Biochemist: The target is a phage gp6-like head-tail connector protein from Spartinivicinus: MLELNLVKKHLNIDEEITEDDAYVQVLIEAAIANFESTTQRPLVQDNPTDIAVVITREIEIGLLMLIGHWYNNRESVVIGGVVSELPLSTQTIWNKYRFKSL

The starting binder is an antibody Fv, numbered sequentially along each chain: VH: QVQLVQSGAEVKKPGASVKVSCKAFGYNFLSYKIHWVRQAPGQGLEWVGWIFPIAGITNYAQKFQGRVTMTRDTSISTAYMELSRLRSDDTAVYYCARTLYGFRTIGIWGQGTMVTVSS VL: DIQMTQSPSSVSASVGDRVTIACRASESIGFRVNWYQQRPGKAPQLLIQALSLLHSGVPSRFSGSGSGTDFTLTINSLQPEDFATYYCQQYKNNLYTFGGGTKLEIK

Modelled complex:
Amino acid sequence: MLELNLVKKHLNIDEEITEDDAYVQVLIEAAIANFESTTQRPLVQDNPTDIAVVITREIEIGLLMLIGHWYNNRESVVIGGVVSELPLSTQTIWNKYRFKSL
Amino acid sequence: QVQLVQSGAEVKKPGASVKVSCKAFGYNFLSYKIHWVRQAPGQGLEWVGWIFPIAGITNYAQKFQGRVTMTRDTSISTAYMELSRLRSDDTAVYYCARTLYGFRTIGIWGQGTMVTVSS
Amino acid sequence: DIQMTQSPSSVSASVGDRVTIACRASESIGFRVNWYQQRPGKAPQLLIQALSLLHSGVPSRFSGSGSGTDFTLTINSLQPEDFATYYCQQYKNNLYTFGGGTKLEIK
């Protein structure tokens, strides 16, 4: 999954600046939970199943954009939930991974 | 390689407090939640809560709110669980356990610490 | 907190049997169920995560299924090492709840 220092790089935070590390780590968890709640599918590192989604570069970008959105808006993170509306680009990515009705 | 080593057995009287330690080896202590799970003799597993070491953020089962405090010392890669106002029904083995990669699943367990509360 | 009701509390079975263990959540948890095996005197061990994902090294005779509130662990063709206690566990909203357990005993 996303590593703290990769996310900090995306947020333009130097590795040695640690004062927001706790907050960023909470945002990483919330972004993954957002994907899973929106798609109703588990997000996994490997070993796909009929319901699980293996993380792709596209999904990583979606997670980073969502984390960036929350970080720049100073919004609180709710356990297992979404703090605010999804950015349009994130919503477009997540929709690709939803199960579709026949 | 990844290992969690817990402090030794404790015997306490009702009304006392107990603090159990869990020392982590073989991984980046800051990056993974530590859960506490207890099991009374002959009974099932009961989740107590978790701590995220990087910030000391915690989440507790409703049953333990106000009696449990989870802390950590990042300099020695050690998590702690303190349970106050002990009752006889707090007698249990207390496990610490680490999440697997991905933050959601408990996968690596300590050896357990027996806490006995008796008059 | 979400309650997990596990049944039966115990099962007697023979080597080679097929066993199913049920777990019901007090509200919808989607796929957010794990299954654990615990041998006497040992810490629990993960079998299945996220409804149906077998943990590394877990034999394919174990499977998980279900949806929403109702979940099943199935063990096909029991082996001697499978006699243990099994727990379901939900993880919705970063809160965790174990089922009461099912003890699988040799007949």

How does it sit?

Structural biologist: All structures and outcomes here are computed, not measured. Heavy-chain K33 and R104 form salt bridges with target E29 and E36, respectively. Heavy-chain F52, I54, A55 and F103 lie along the helical stretch from target D21 to I32, while heavy-chain Y101 meets target Q45. Light-chain F31, A50, L51 and L53 mostly cover loop residues between target Q40 and A52.

Biochemist: In the first round, how is binding affected by light-chain N94W?

Structural biologist: Negatively, by prediction. Asparagine hydrogen-bonds to target E29 and touches I79. A bulky indole may not suit that polar spot, but the variant has no reliable pose to check.

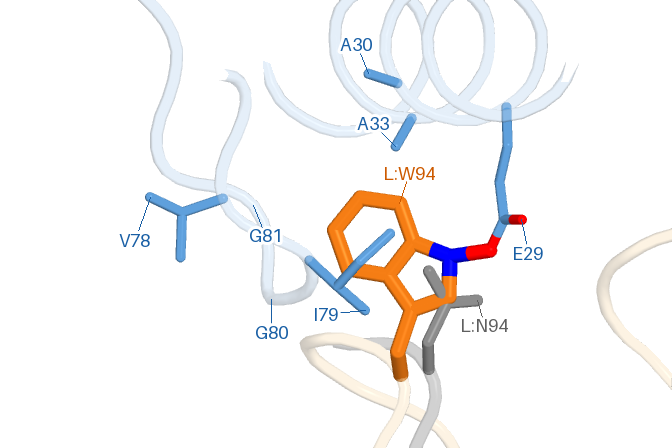
Light-chain N94W near target E29 and I79, with the old side chain gray, the new one orange and target residues blue. Throughout, dashed lines are the polar contacts of just the one model drawn; only those that persist from model to model count as bonds in the text.

Biochemist: Is heavy-chain I54A + Y101I likely to hurt the interaction?

Structural biologist: Yes, it's predicted to. Heavy-chain I54 covers target D21, A22 and Q25, and the tyrosine meets target Q45. Both replacements are smaller and may give up packing, though their placement is uncertain.

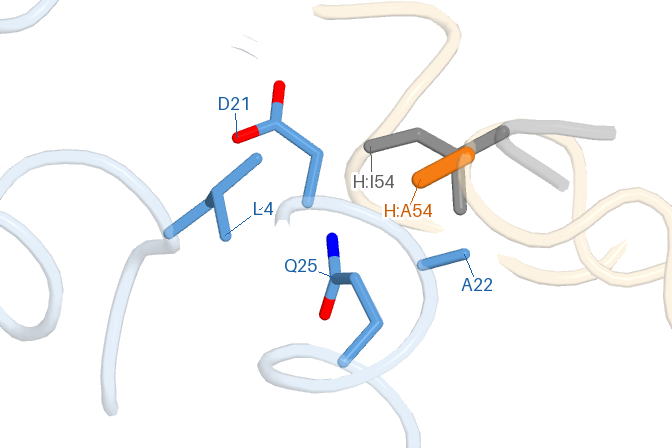
Heavy-chain I54A near target D21, A22 and Q25.

Biochemist: Will heavy-chain Y101M + light-chain F31W let the binder engage more strongly?

Structural biologist: No, less strongly, as modelled. One change removes the ring beside target Q45, and the other enlarges a ring nestled against target E36, Q40, R41 and P42. Either could be responsible, and no dependable pose emerges.

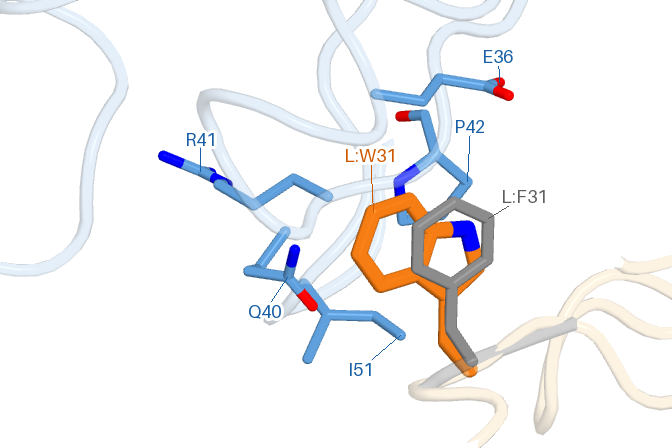
Light-chain F31W, overlaid on the earlier pose, near target E36 and P42.

Biochemist: What does heavy-chain I54N + light-chain L51V do to binding?

Structural biologist: It lowers predicted binding. The pair makes a hydrophobic contact with target A22 polar and shortens the leucine touching target I51. Where the new side chains settle is unclear.

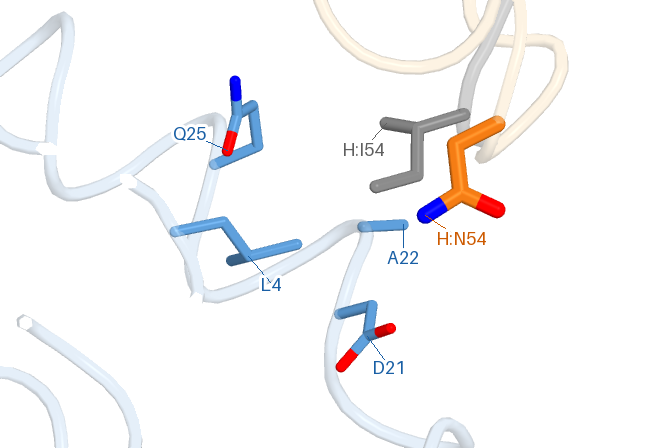
Heavy-chain I54N, overlaid on the earlier pose, near target D21 and A22.

Biochemist: Would heavy-chain R104Y hurt?

Structural biologist: Yes, it's expected to, so the start remains the working design. Arginine pairs with target E36 and hydrogen-bonds to the target L43 backbone. The tyrosine can't be placed with confidence, but losing the positive charge is a plausible cost.

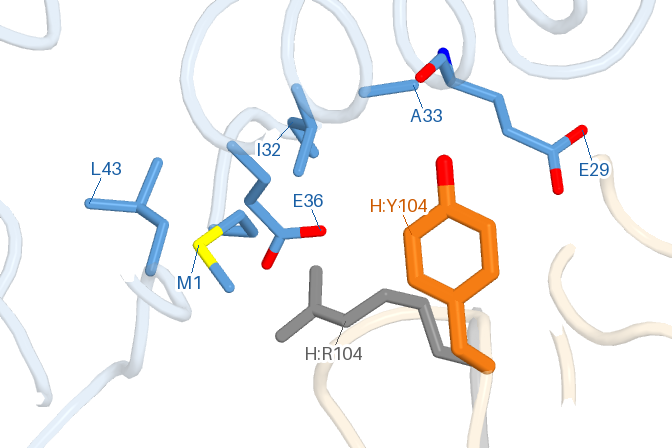
Heavy-chain R104Y, overlaid on the earlier pose, near target E36 and L43.

Biochemist: Will heavy-chain Y101W + G102P strengthen engagement?

Structural biologist: Yes, predicted binding is stronger, and this becomes the working design. Where tyrosine meets only target Q45, tryptophan also reaches M1, I32, V44 and I55. Glycine grazes target M1, whereas proline rests on target I32. The pair probably fills a largely hydrophobic patch, and proline may stiffen the loop, but I can't divide the credit.

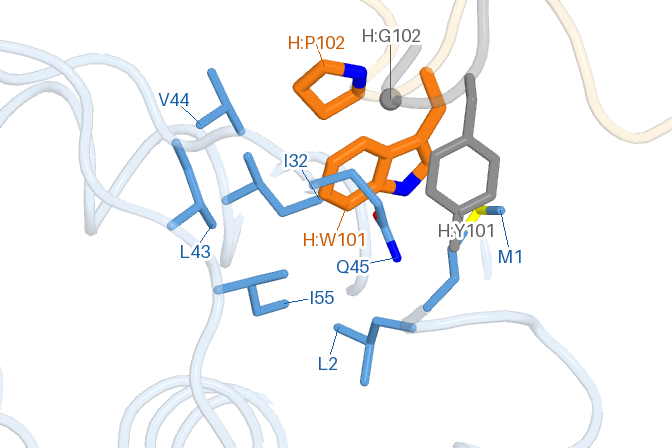
Heavy-chain Y101W + G102P near target M1, I32, Q45 and I55.

Biochemist: How is binding affected by light-chain L53V?

Structural biologist: Positively, in the prediction, so it carries forward. Leucine touches target P42, T49 and A52, while valine meets V44 and N47 instead. Elsewhere, heavy-chain Y32 gains packing and a hydrogen bond with target E3, and heavy-chain W101 bonds to the target L2 backbone. The shorter side chain may let the whole Fv settle differently.

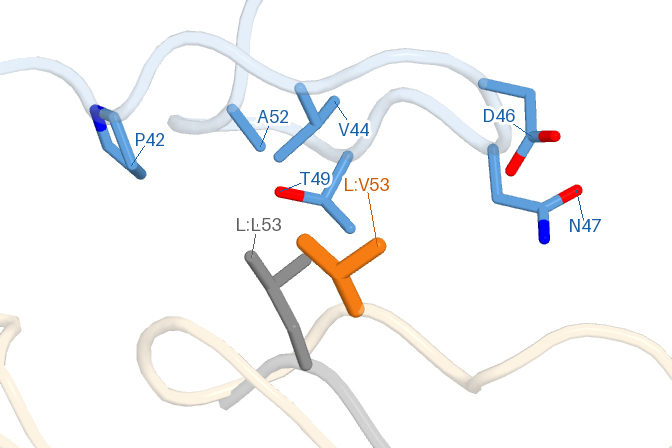
Light-chain L53V near target V44, N47 and T49.

Biochemist: Is heavy-chain I54Y likely to do harm?

Structural biologist: Yes, computed binding weakens. Isoleucine sits against target D21 and A22, but tyrosine only brushes A22. The contacts with target E3 and the bond to L2 also vanish, suggesting that the larger ring disturbs the seating.

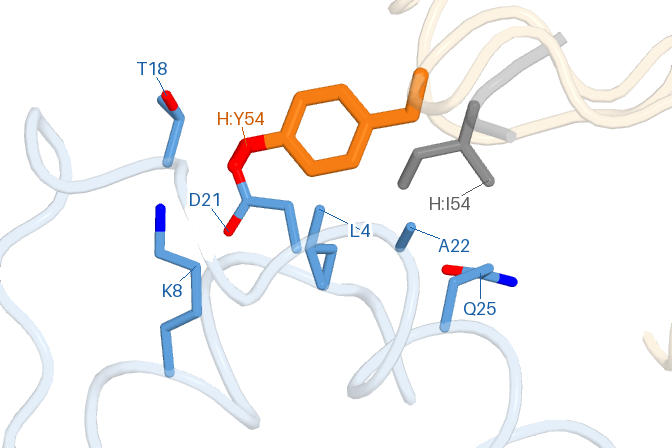
Heavy-chain I54Y near target D21 and A22.

Biochemist: Will heavy-chain F52H + light-chain F31D give a stronger hold?

Structural biologist: No, a far weaker one is predicted, with no trustworthy pose. The heavy-chain phenylalanine lies on target Q25 and E29, and the light-chain one on target E36, Q40, R41 and P42. Both replacements are more polar, and aspartate could repel target E36, though neither change is tested alone.

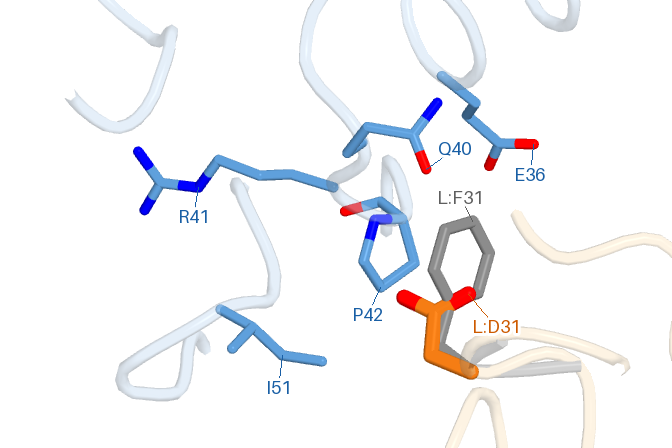
Light-chain F31D, overlaid on the earlier pose, near target E36 and R41.

Biochemist: How does heavy-chain W101L affect binding?

Structural biologist: Negatively, as modelled. Tryptophan spans target M1, L2, I32, L43, V44, Q45 and I55. Leucine keeps only M1 and Q45, and its side chain can't hydrogen-bond to the target L2 backbone. It seems too small for this patch.

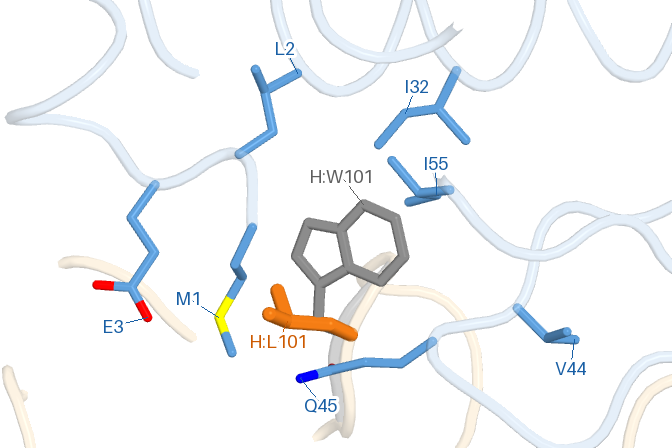
Heavy-chain W101L near target M1, L2 and Q45.

Biochemist: Would heavy-chain I54Y + light-chain L51V hurt the interaction?

Structural biologist: Yes, that's the prediction. This time tyrosine keeps isoleucine's contacts with target D21 and A22 and adds a hydrogen bond to the target T18 backbone. Valine, like leucine, touches target I51. The contacts don't explain the decline.

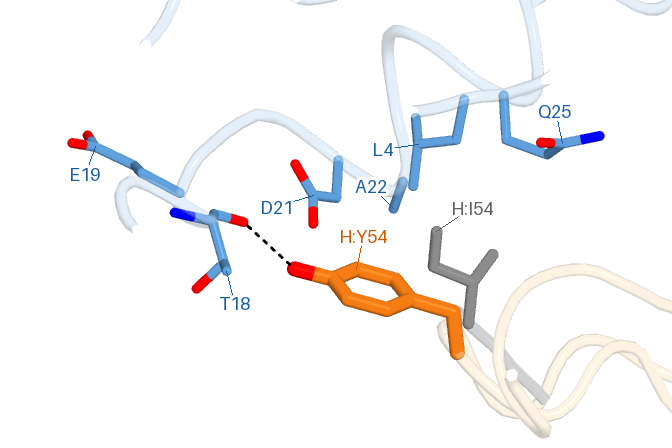
Heavy-chain I54Y near target T18, D21 and A22.

Biochemist: Will heavy-chain I54A alone let it engage more strongly?

Structural biologist: No, about as strongly, by prediction, so the working design keeps isoleucine. Alanine retains target A22 but loses D21, and light-chain contacts with target I51 and T49 lapse. Isoleucine's bulk appears dispensable in this background.

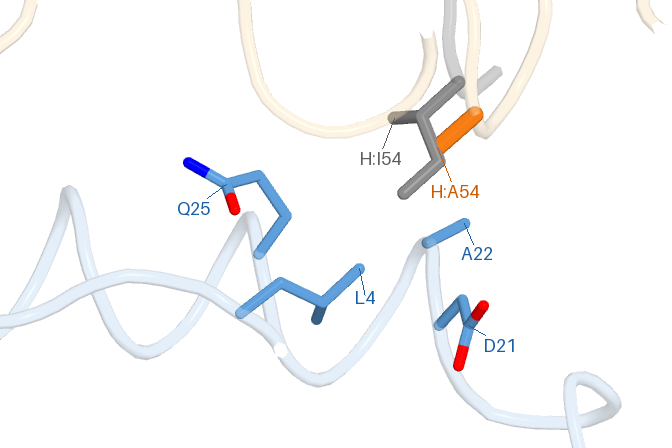
Heavy-chain I54A near target D21 and A22.

Biochemist: What's the effect of heavy-chain Y32R + light-chain L51Y?

Structural biologist: Predicted binding falls. Arginine trades tyrosine's hydrogen bond and packing at target E3 for a salt bridge, while the new light-chain tyrosine scarcely reaches target I51. Heavy-chain W101 loses packing with target L2, and light-chain S52 loses its bond to target T49. The salt bridge apparently doesn't compensate.

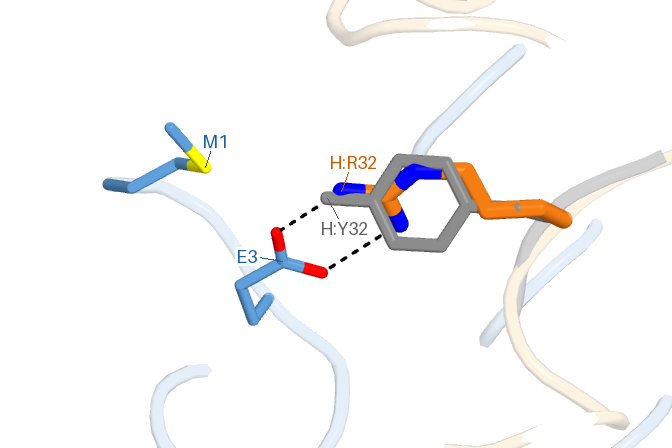
Heavy-chain Y32R near target M1 and E3.

Biochemist: Is heavy-chain W101H likely to hurt?

Structural biologist: Yes, it's expected to. Of tryptophan's broad footprint, histidine retains only target M1, and the bond to the target L2 backbone is gone. A small, polar ring doesn't seem sufficient here.

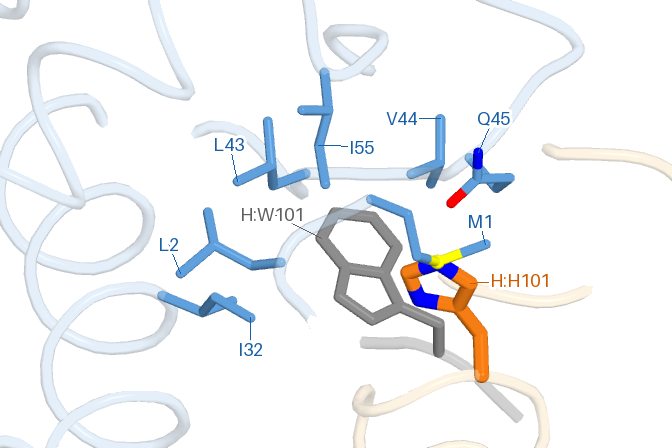
Heavy-chain W101H near target M1, L2 and I55.

Biochemist: Will heavy-chain R104Y + light-chain V53I tighten binding?

Structural biologist: No, modelled binding loosens. Tyrosine hydrogen-bonds to the backbone of target E29 and A33 but gives up the E36 salt bridge. Isoleucine leaves target V44 and N47 for P42, T49 and A52, and the bonds to target E3 and L2 disappear. That resembles the earlier leucine arrangement, so both changes may contribute.

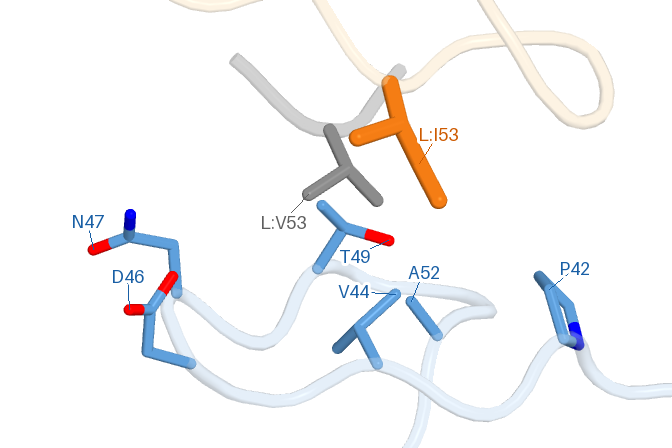
Light-chain V53I near target P42, V44 and T49.

Biochemist: How is binding affected by heavy-chain S31N + Y32H?

Structural biologist: It isn't, really, in the prediction, and the working design stands. Serine's backbone bond to target Q25 goes, and asparagine merely skims target E3. Histidine drops tyrosine's hold on E3 and finds no stable partner. Those contacts may matter less than they appear to.

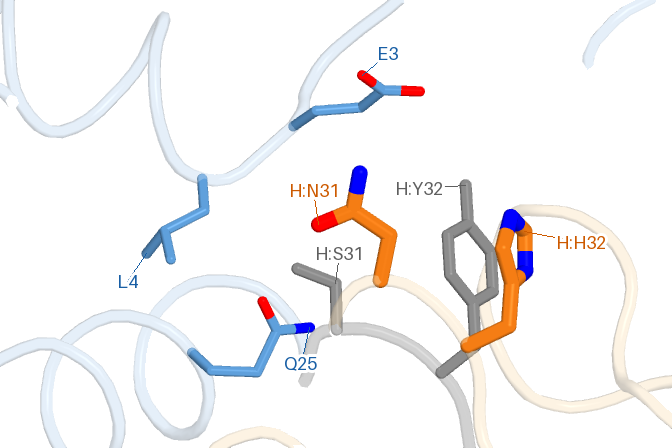
Heavy-chain S31N + Y32H near target E3 and Q25.

Biochemist: Is heavy-chain S31L + W101Y likely to hurt?

Structural biologist: No, it's predicted to help, and both changes are kept. Leucine preserves serine's backbone bond to target Q25 and adds packing against target L4 and Q25. Tyrosine covers less than tryptophan but retains target M1, Q45, I55 and the L2 backbone bond. Heavy-chain P102 gains target I55, while heavy-chain Y32 and F103 lose target E3 and I28, respectively. Leucine's packing may outweigh the losses, but this round doesn't isolate it.

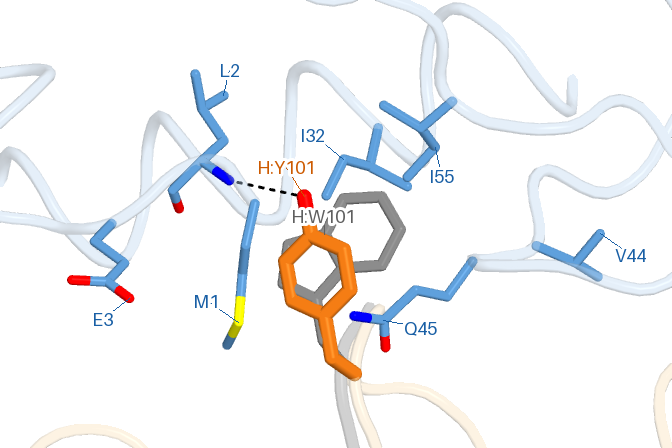
Heavy-chain W101Y near target M1, L2, Q45 and I55.

Biochemist: Which design ranks best overall?

Structural biologist: That one, which differs from the start by heavy-chain S31L + G102P and light-chain L53V. Its predicted binding is far better than the start's, with moderate confidence in the interface: VH: QVQLVQSGAEVKKPGASVKVSCKAFGYNFLLYKIHWVRQAPGQGLEWVGWIFPIAGITNYAQKFQGRVTMTRDTSISTAYMELSRLRSDDTAVYYCARTLYPFRTIGIWGQGTMVTVSS VL: DIQMTQSPSSVSASVGDRVTIACRASESIGFRVNWYQQRPGKAPQLLIQALSVLHSGVPSRFSGSGSGTDFTLTINSLQPEDFATYYCQQYKNNLYTFGGGTKLEIK

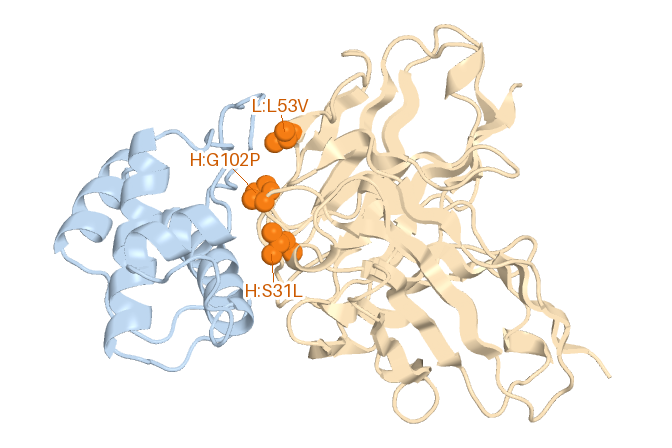
The whole final complex, with the target pale blue, the binder pale orange and side chains that differ from the start as orange spheres.

Biochemist: So what does this target want from a binder?

Structural biologist: The predictions favor a large aromatic that can donate a hydrogen bond at heavy-chain 101, reaching target M1, Q45, I55 and the L2 backbone. They favor arginine at heavy-chain 104 opposite target E36, and a compact valine at light-chain 53 beside target V44. Heavy-chain P102 and L31 add hydrophobic contact with target I32 and L4, though each arrives as part of a pair. Heavy-chain K33 pairs with target E29 but is never varied.

They also favor keeping phenylalanine at heavy-chain 52 and light-chain 31, since making both polar gives the largest predicted loss. They argue against leucine or histidine at heavy-chain 101, tyrosine at heavy-chain 54 or 104, and tryptophan at light-chain 94. An added hydrogen bond or salt bridge doesn't guarantee better predicted binding, so judge each change across the whole interface.